Researcher: The target is a 3'-5' exonuclease from Rhodobacterales, and the binder is a nanobody, numbered here sequentially along its chain.
Target sequence: MFPDRESELVALSQWAQLLRSDGIEPDEIAVLVRSEELVEEFSDFDKFVLLPMHEAKGAEFRAVAVAALDHDKLPDEGRIYAARDEPQLDEVMATERHLLYVAATRARDHLWLSGVEPISEFLADILEAAARS
Starting nanobody sequence: QVQLQESGGGLVQPGGSLRLSCAASGDISRFQNMGWYRQSPGKQRELVATIFNGGSTYHVYSVKGRFTISRENAKNAWYLQMNSLKPEDTGVYYCHALDYSPKNSWGQGTQVTVSS

The predicted pose of the binder on its target:
Amino acid sequence: MFPDRESELVALSQWAQLLRSDGIEPDEIAVLVRSEELVEEFSDFDKFVLLPMHEAKGAEFRAVAVAALDHDKLPDEGRIYAARDEPQLDEVMATERHLLYVAATRARDHLWLSGVEPISEFLADILEAAARS
Amino acid sequence: QVQLQESGGGLVQPGGSLRLSCAASGDISRFQNMGWYRQSPGKQRELVATIFNGGSTYHVYSVKGRFTISRENAKNAWYLQMNSLKPEDTGVYYCHALDYSPKNSWGQGTQVTVSS
């Protein structure tokens, strides 16, 4: 976990370079972030499979980075604010947890987890999903 | 394969303290995170705290301010200082590490019992 986005991006780039030196091709590496706004922040990784988490459903990759696990990025605040009552909020939270589980389980060979402090409280869910493998 | 061994569990009164230790058989710089899970009877194993290779720590809400994770890279070890223990902290505590492969490494578990 990192003090700022620039530090996260540098470290992720170094990790990706090691994978490339091991013969893993760009289309076998996914970088998953929660939102389209974050996809733009990670645009240096557009030579890899750079996607919002909901677009990775049904796919798998040799290597997956689940990045930007930040407090204010996960769960998605726009979806939280759109919930009108407790049942809708519960559904949003359950869906957000499921997206994290799916993201953490897309990797066949290599998994990277990162974010900028303060870290999302949903980090426990993704770490627990990774620990079950 | 890296082997992990816990120590420091035991029986303690509410409000008491324990320090758990995890010794790894290999270089812990290979792990992307290393930490502690616990399992209460009839429940799933849950995260308690973890420390990332860069030194950043994460504690679940139920233990924030009471538990502190730390590590000693030179000793290939990490620790959980548990203060202000409550009966709900009772369970088997496992040290855990995740590498970049990703492979999980687990200890055998140490019992922590908080009871009057």
């Amino acid at each position: 976990m990192f003090p700022d986005r620039e530090s996260e991006l540098v470290a992720l780039s170094q990790w990706a370079q090691l994978l490339r030196s091991d013969g893993i091709e760009p289309d076998e590496i996914a970088v998953l972030v929660r939102s389209e706004e974050l996809v733009e922040e990670f645009s240096d990784f557009d030579k890899f499979v750079l996607l919002p988490m909901h677009e990775a459903k049904g796919a798998e990759f040799r290597a997956v980075a689940v990045a930007a696990l930040d407090h204010d990025k996960l769960p998605d605040e726009g979806r939280i604010y759109a919930a009108r009552d407790e049942p809708q909020l519960d559904e949003v939270m359950a869906t957000e947890r499921h997206l994290l589980y799916v993201a953490a389980t897309r990797a066949r060979d290599h998994l990277w987890l990162s974010g900028v402090e303060p870290i999302s409280e949903f980090l426990a869910d993704i770490l627990e999903a990774a620990a079950r493998s | 394969q890296v082997q992990l061994q816990e120590s420091g569990g035991g029986l303690v009164q509410p409000g008491g303290s324990l320090r758990l230790s995890c010794a790894a058989s290999g270089d812990i710089s290979r792990f992307q995170n290393m930490g502690w899970y616990r399992q209460s009877p009839g429940k799933q194993r849950e995260l308690v705290a973890t420390i990332f290779n860069g030194g950043s720590t994460y504690h679940v809400y139920s233990v924030k301010g009471r538990f502190t994770i730390s590590r000693e890279n030179a000793k290939n070890a990490w620790y959980l200082q548990m203060n202000s223990l409550k009966p709900e902290d009772t369970g088997v505590y496992y040290c855990h590490a995740l590498d970049y492969s990703p492979k999980n490494s687990w200890g055998q578990g140490t019992q922590v019992t908080v009871s009057s």
The structures here are computed models, and every statement about binding is a prediction drawn from them, not a measurement. The first mutation is leucine in place of Gln32, in CDR1. Gln32's side chain hydrogen-bonds to the backbone of the target's Leu111 and Leu113. Would the variant be preferred over the starting design for engaging the target?

Modeller: No, the starting design is predicted to bind far better, so it stays as the incumbent. Leu32 has no placement the model is sure of. The likely reason is polarity: leucine's side chain cannot hydrogen-bond, so the link to that backbone goes.

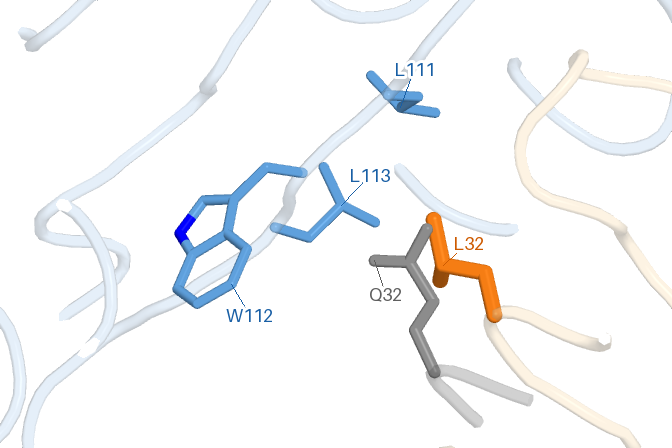
Leucine in place of the binder's Gln32 (old side chain gray, new one orange), near the target's Leu111, Trp112 and Leu113 (blue). The close-ups each come from a single predicted structure, whose polar contacts are dashed; the description keeps to bonds found in a majority of the models.

Researcher: The second trial moves to CDR3, with isoleucine in place of Pro102. The proline packs against the target's His110 and Leu111. Is the variant a stronger or a weaker candidate?

Modeller: Stronger, by a large predicted margin, and Ile102 is carried forward in the new incumbent. It keeps the proline's contacts and adds Ala107 and Asp109. Elsewhere, Gln32 now packs on Trp112, while Ser101 loses a backbone hydrogen bond with His110 and Asn104 loses one to Ala131. A plausible reason is that isoleucine's larger apolar side chain covers more of this strand edge.

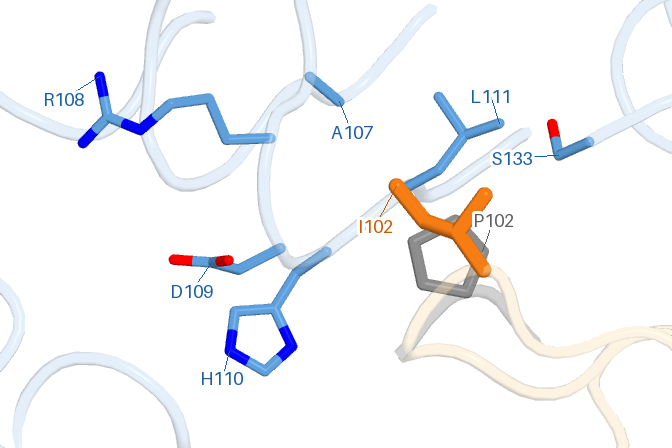
Isoleucine in place of the binder's Pro102, beside the target's Ala107, Asp109, His110 and Leu111.

Researcher: Now a pair: histidine in place of Ser101 and leucine in place of Ile102. Ser101 makes only marginal contact with the target's Asp109 and His110, and Ile102 packs on Ala107, Asp109, His110 and Leu111. Is binding lost?

Modeller: Yes, predicted binding declines, and the incumbent stays. Yet the contacts look no poorer: His101 packs on His110, and Leu102 keeps all of the isoleucine's neighbours and adds Arg108. They don't explain the result, and the trial can't say which mutation is to blame.

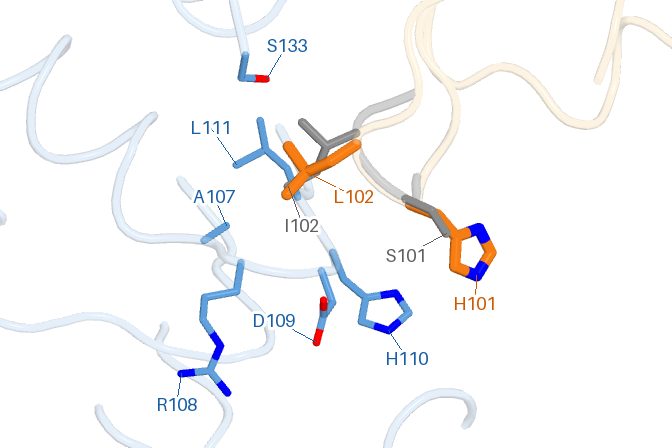
Histidine in place of Ser101 and leucine in place of Ile102 on the binder, near the target's Ala107, Arg108, Asp109, His110 and Leu111.

Researcher: In CDR2, the mutation is tryptophan in place of Phe52, which packs on the target's Met1, Leu123 and Leu127. Could it cost the binder some of its grip?

Modeller: Yes, the modelled grip loosens, and the incumbent stays. Trp52 keeps the old contacts and adds Leu113 and Ile119, but Tyr37 loses its hydrogen bond to the backbone of Leu127 and its packing on Glu128, and Gln32 comes off Trp112. One inference is size: the bulkier ring gains local contact at its neighbours' expense.

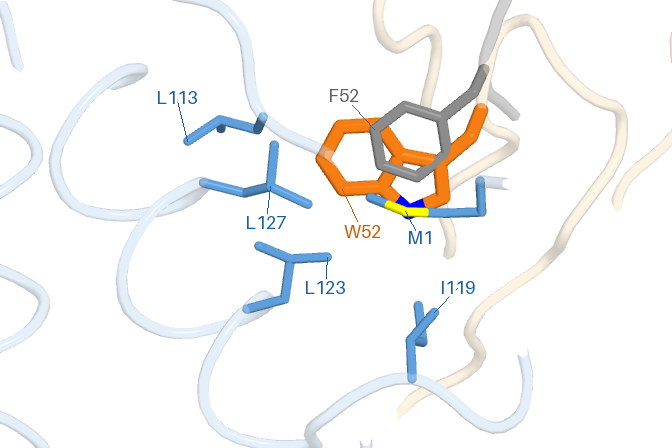
Tryptophan in place of the binder's Phe52, among the target's Met1, Leu113, Ile119, Leu123 and Leu127.

Researcher: Another pair: leucine in place of Gln32, and phenylalanine in place of Tyr58 in CDR2. Gln32 bonds to the backbone of Leu111 and Leu113 and packs on Trp112. Tyr58 hydrogen-bonds to the backbone of the target's Glu121 and packs on Leu123 and Ala124. Is this preferred over the incumbent?

Modeller: No, the incumbent is predicted to bind far better. Leu32 merely packs on Leu113, and Phe58 keeps the tyrosine's packing without its hydrogen bond. Both mutations remove a polar group that was in use, which probably hurts. Leucine at 32 also fared badly alone, so the share owed to Phe58 is unknown.

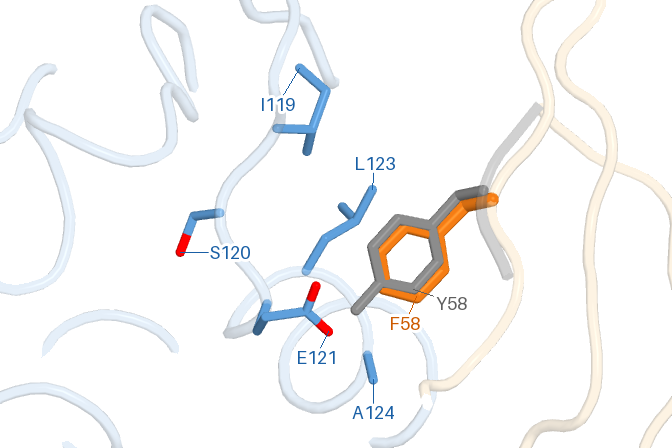
Phenylalanine in place of the binder's Tyr58, near the target's Ile119, Glu121, Leu123 and Ala124.

Researcher: Back to CDR3, with aspartate in place of Ser101, which hardly reaches Asp109 and His110. Stronger or weaker?

Modeller: Stronger, it seems: the prediction plainly favors it, and Asp101 joins Ile102 in the new incumbent. The aspartate hydrogen-bonds to the target's His110. An acidic group beside a histidine is a reasonable match, and that probably accounts for the gain.

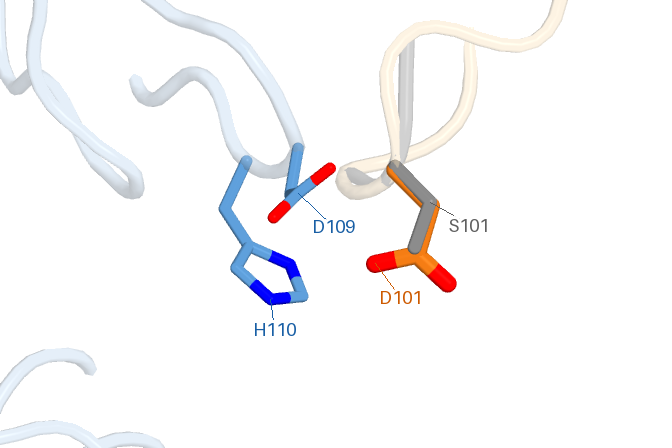
Aspartate in place of the binder's Ser101, facing the target's Asp109 and His110.

Researcher: With Asp101 in place, the tryptophan mutation at Phe52 comes up again. The phenylalanine still packs on Met1, Leu123 and Leu127. Is binding lost this time?

Modeller: Yes, binding is again expected to decline, and the incumbent stays. Trp52 adds Leu113 to the old contacts, but Tyr37 once more loses its contacts with Leu127 and Glu128, and Gln32 its packing on Trp112. The same inference holds: the larger ring seems to disturb its surroundings.

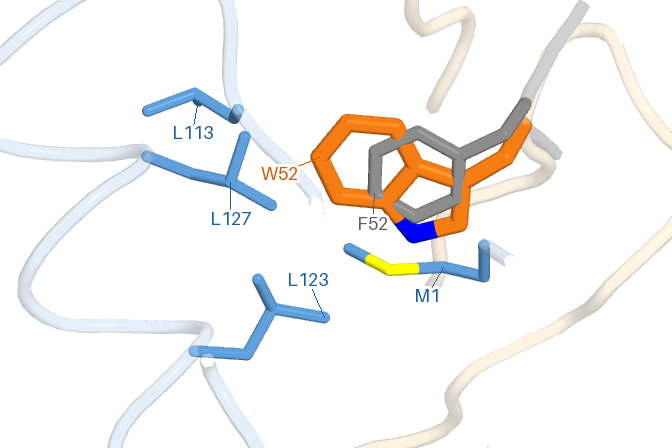
Tryptophan in place of the binder's Phe52 in the Asp101 design, near the target's Met1, Leu113, Leu123 and Leu127.

Researcher: Isoleucine in place of Asn33, in CDR1, comes with phenylalanine in place of Asp101. Asn33 only grazes the target's Leu127, while Asp101 bonds to His110. Could the pair cost the binder some of its grip?

Modeller: Yes, and the predicted loss is large, so the incumbent stays. Ile33 still only grazes the target, near Leu113 and Leu127. Phe101 packs on His110 but can't replace the aspartate's hydrogen bond, a likely part of the problem. Ser56 and Tyr58 also lose their hydrogen bonds to Glu117 and Glu121. The two mutations can't be separated here.

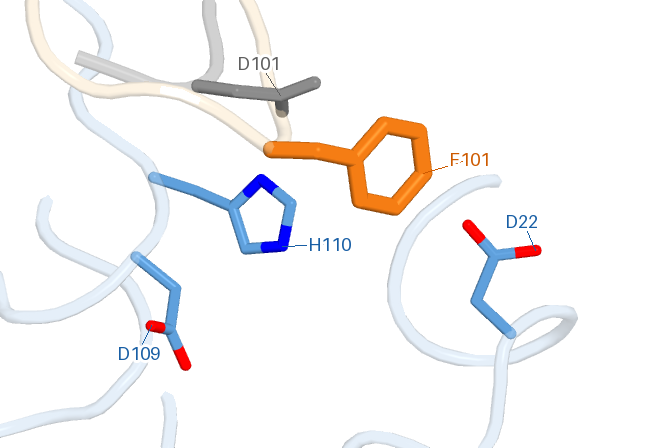
Phenylalanine in place of the binder's Asp101, near the target's Asp22, Asp109 and His110.

Researcher: The following trial has leucine in place of Tyr100 and tyrosine in place of Asp101, both in CDR3. Tyr100 pairs backbone to backbone with the target's Leu111 and packs on Trp112; Asp101 bonds to His110. Is the variant preferred?

Modeller: No, the incumbent is predicted to be far better. Neither new side chain has a reliable modelled position, so there are no contacts to read. Losing both the aromatic ring by Trp112 and the acid by His110 is a plausible cause, but the blame can't be divided.

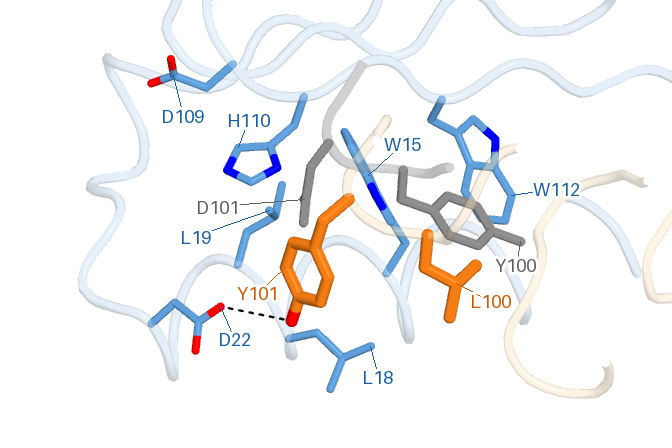
Leucine in place of Tyr100 and tyrosine in place of Asp101 on the binder, near the target's Trp15, Asp109, His110 and Trp112.

Researcher: Valine in place of Asn33 is paired with aspartate in place of Gly54, in CDR2. Asn33 grazes Leu127, and Gly54 has no lasting contact. Stronger or weaker?

Modeller: Neither; the prediction puts it about level, and the incumbent stays. Val33 still only grazes Leu127. Asp54 hydrogen-bonds to the backbone of the target's Met1 and packs on it, but Tyr37 loses its packing on Ala131 and Ser56 its bond to Glu117. Gains and losses may simply offset each other.

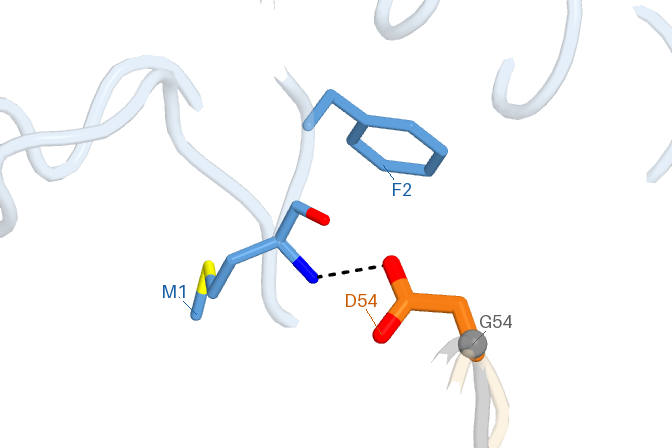
Aspartate in place of the binder's Gly54, near the target's Met1 and Phe2.

Researcher: Position 52 again, now with tyrosine in place of Phe52 and its packing on Met1, Leu123 and Leu127. Is binding lost?

Modeller: Yes, the computed ranking falls a long way, and the incumbent stays. The model gives Tyr52 no dependable position. Tyrosine is phenylalanine plus a hydroxyl, so the likely trouble is a polar group among apolar neighbours.

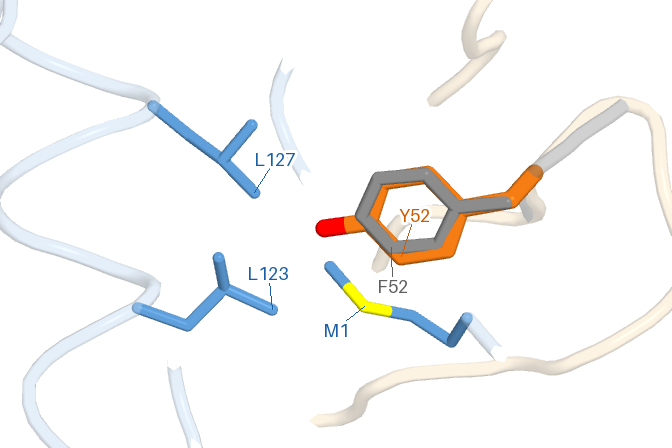
Tyrosine in place of the binder's Phe52, laid onto the earlier design's pose, near the target's Met1, Leu123 and Leu127.

Researcher: And arginine in place of Phe52, at that same apolar patch? Could it cost some grip?

Modeller: Yes, the grip is predicted to loosen greatly, and the incumbent stays. Arg52 can't be placed with confidence either. A positive charge is a poor match for methionine and leucine side chains, which probably explains it.

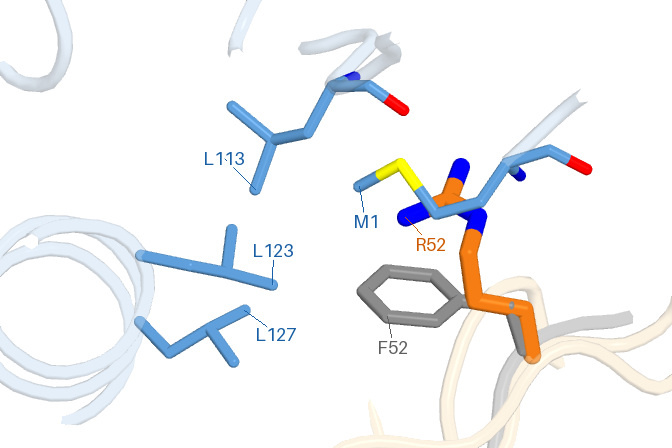
Arginine in place of the binder's Phe52, laid onto the earlier design's pose, near the target's Met1, Leu113, Leu123 and Leu127.

Researcher: Next, asparagine in place of Gly54 with arginine in place of Lys103, in CDR3. Neither old residue has a lasting contact with the target. Is the variant preferred over the incumbent?

Modeller: Yes, it is predicted to bind better, and Asn54 and Arg103 both carry forward. Asn54 hydrogen-bonds to the backbone of Met1, while Arg103 still has no lasting contact. Ser56 loses its bond to Glu117. The new polar link at 54 is the visible candidate for the gain, but the mutations weren't tested apart.

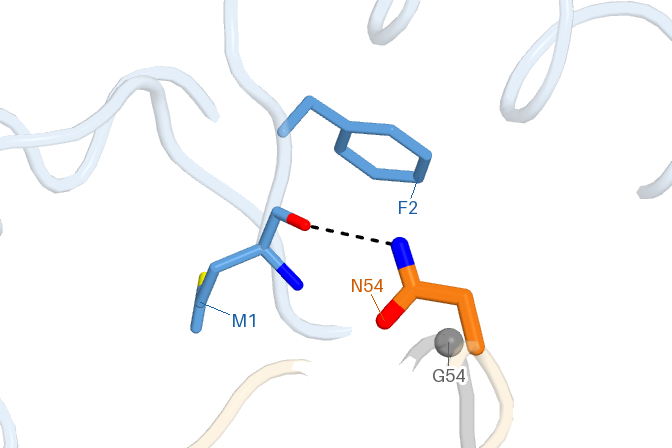
Asparagine in place of the binder's Gly54, near the target's Met1 and Phe2.

Researcher: Now isoleucine in place of Tyr58 and glutamate in place of Asn104, in CDR3. Tyr58 packs on Ile119 and Leu123 and bonds to the backbone of Glu121. Asn104 bonds to the backbone of Ala130 and Ser133 and packs on Ala131. Stronger or weaker?

Modeller: Much weaker, according to the prediction, so the incumbent stays. Neither replacement settles into a trustworthy position. Isoleucine can't make the tyrosine's side-chain hydrogen bond, and glutamate brings a negative charge; either could be at fault.

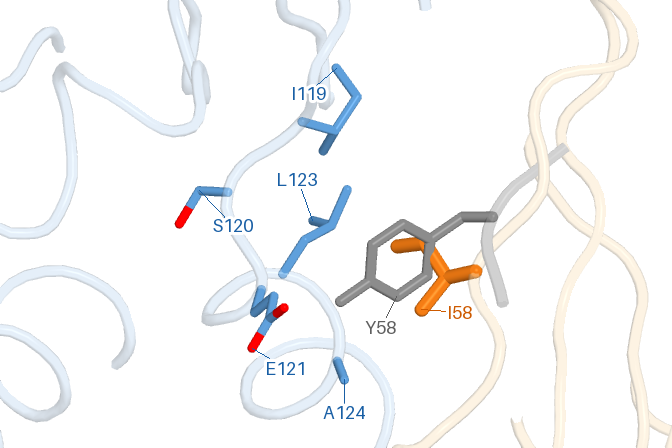
Isoleucine in place of the binder's Tyr58, near the target's Ile119, Glu121, Leu123 and Ala124.

Researcher: Methionine in place of Phe52 comes with tryptophan in place of Tyr58. Phe52 packs on Met1, Leu123 and Leu127; Tyr58 has the contacts just described. Is binding lost?

Modeller: Yes, a large decline is predicted, and the incumbent stays. Met52 holds on to Met1 alone. Trp58 packs on Ile119, Leu123 and Ala124 but lacks the bond to Glu121. Tyr37 also loses contacts with Leu127 and Ala131. Loss of the aromatic ring at 52 may matter, though the pair hides each mutation's share.

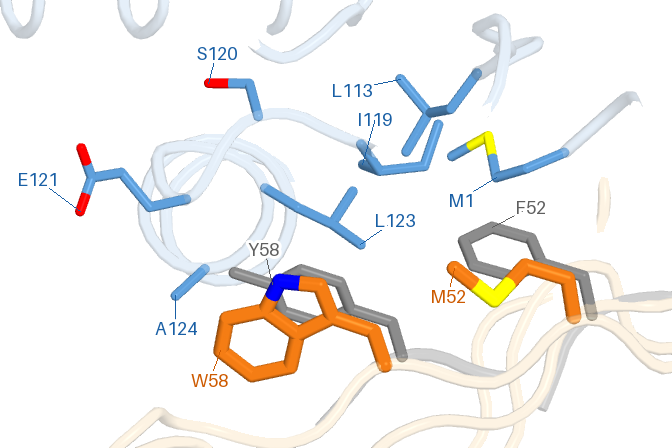
Methionine in place of Phe52 and tryptophan in place of Tyr58 on the binder, near the target's Met1, Ile119, Glu121, Leu123 and Ala124.

Researcher: Glycine in place of Asn54 and proline in place of Ile102 would restore two starting residues. Asn54 bonds to the backbone of Met1, and Ile102 packs on Ala107, Asp109, His110 and Leu111. Could this cost some grip?

Modeller: Yes, a great deal of it, by prediction, and the incumbent stays. Gly54 has no lasting contact, and Pro102 keeps only Leu111. The smaller apolar surface at 102 is a likely contributor, since the opposite change alone brought a large predicted gain. The share from 54 remains open.

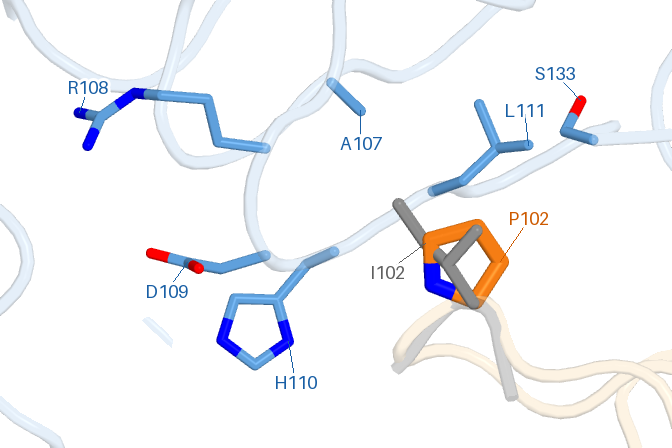
Proline in place of the binder's Ile102, near the target's Ala107, Asp109, His110 and Leu111.

Researcher: Tryptophan in place of Phe52 returns, now with Asn54 and Arg103 present. The phenylalanine's contacts are unchanged. Is it preferred?

Modeller: No, the incumbent is still predicted to bind better. Trp52 again adds Leu113 to the old contacts, but Tyr58 loses its hydrogen bond to the backbone of Glu121. That fits the earlier inference that the larger ring upsets its neighbours.

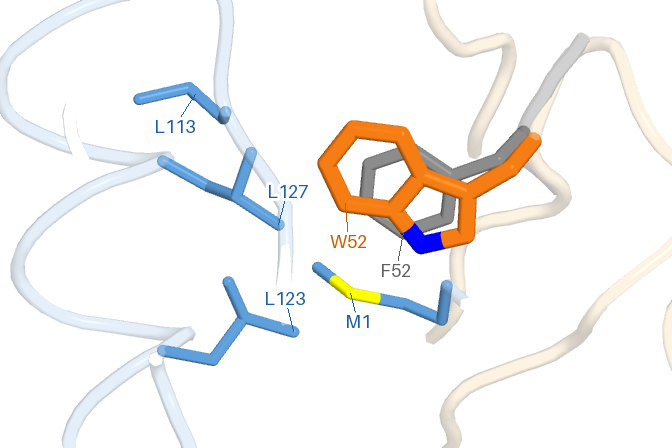
Tryptophan in place of the binder's Phe52 in the Asn54 design, near the target's Met1, Leu113, Leu123 and Leu127.

Researcher: What if that tryptophan at 52 is joined by valine in place of Asn33, which grazes Leu127? Stronger or weaker than the same incumbent?

Modeller: Stronger, it seems: the pair is predicted to bind better, and both mutations carry forward. Trp52 packs on Met1, Leu113 and Leu123, and Val33 still only grazes Leu127. Tyr37 loses contacts with Leu127, Glu128 and Ala131, so the contacts don't explain the gain. Since tryptophan alone ranked worse against this incumbent, the added valine makes the difference in this setting.

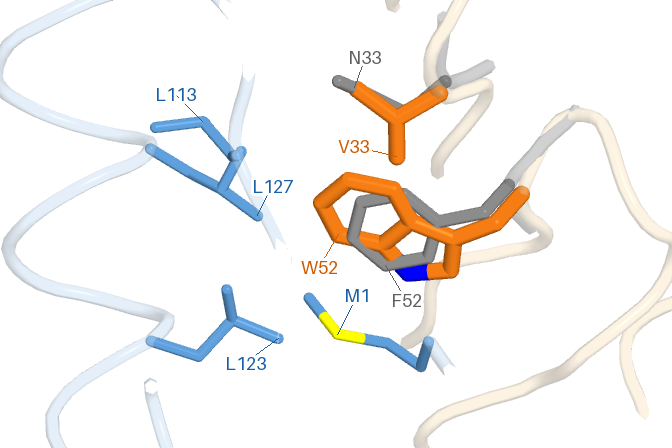
Valine in place of Asn33 and tryptophan in place of Phe52 on the binder, near the target's Met1, Leu113, Leu123 and Leu127.

Researcher: Where does the design end up?

Modeller: This last variant is the overall best, and it is predicted to bind far better than the starting design. It carries Val33, Trp52, Asn54, Asp101, Ile102 and Arg103.
Final nanobody sequence: QVQLQESGGGLVQPGGSLRLSCAASGDISRFQVMGWYRQSPGKQRELVATIWNNGSTYHVYSVKGRFTISRENAKNAWYLQMNSLKPEDTGVYYCHALDYDIRNSWGQGTQVTVSS

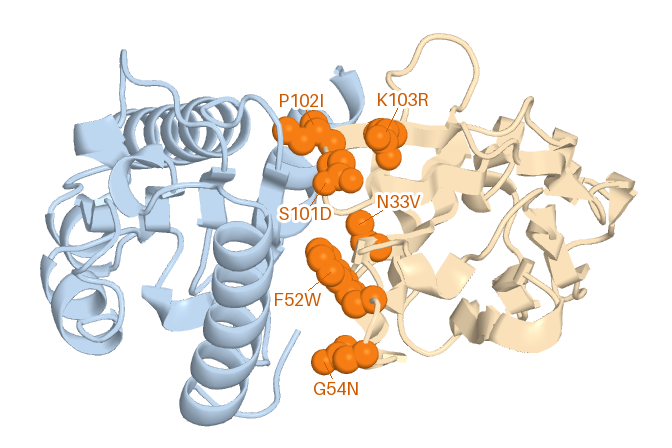
The whole final complex, with the target pale blue, the binder pale orange, and the side chains that differ from the start shown as orange spheres.

Researcher: So what does this target want from a binder?

Modeller: The predictions favor a polar side chain at 32 that can bond to the backbone of Leu111 and Leu113; leucine there fails alone and in a pair. At 102 they favor a branched, apolar isoleucine over proline, with leucine unproven. At 101 they favor aspartate, which bonds to His110; histidine, phenylalanine and tyrosine all rank lower, though each came with another mutation.

Position 52 faces an apolar patch around Met1 and Leu123 and needs a large apolar aromatic. Phenylalanine serves well, and tryptophan pays off only with valine at 33. Tyrosine and arginine are best avoided, and methionine looks poor, though it was tested only in a pair.

At 54, asparagine is a sensible choice for reaching Met1's backbone, but its benefit isn't separated from that of Arg103. Tyr58, Tyr100 and Asn104 are worth keeping: every variant that replaces one ranks far worse, though always alongside another mutation. And an added contact isn't enough by itself, as tryptophan at 52 shows, if neighbouring residues lose theirs.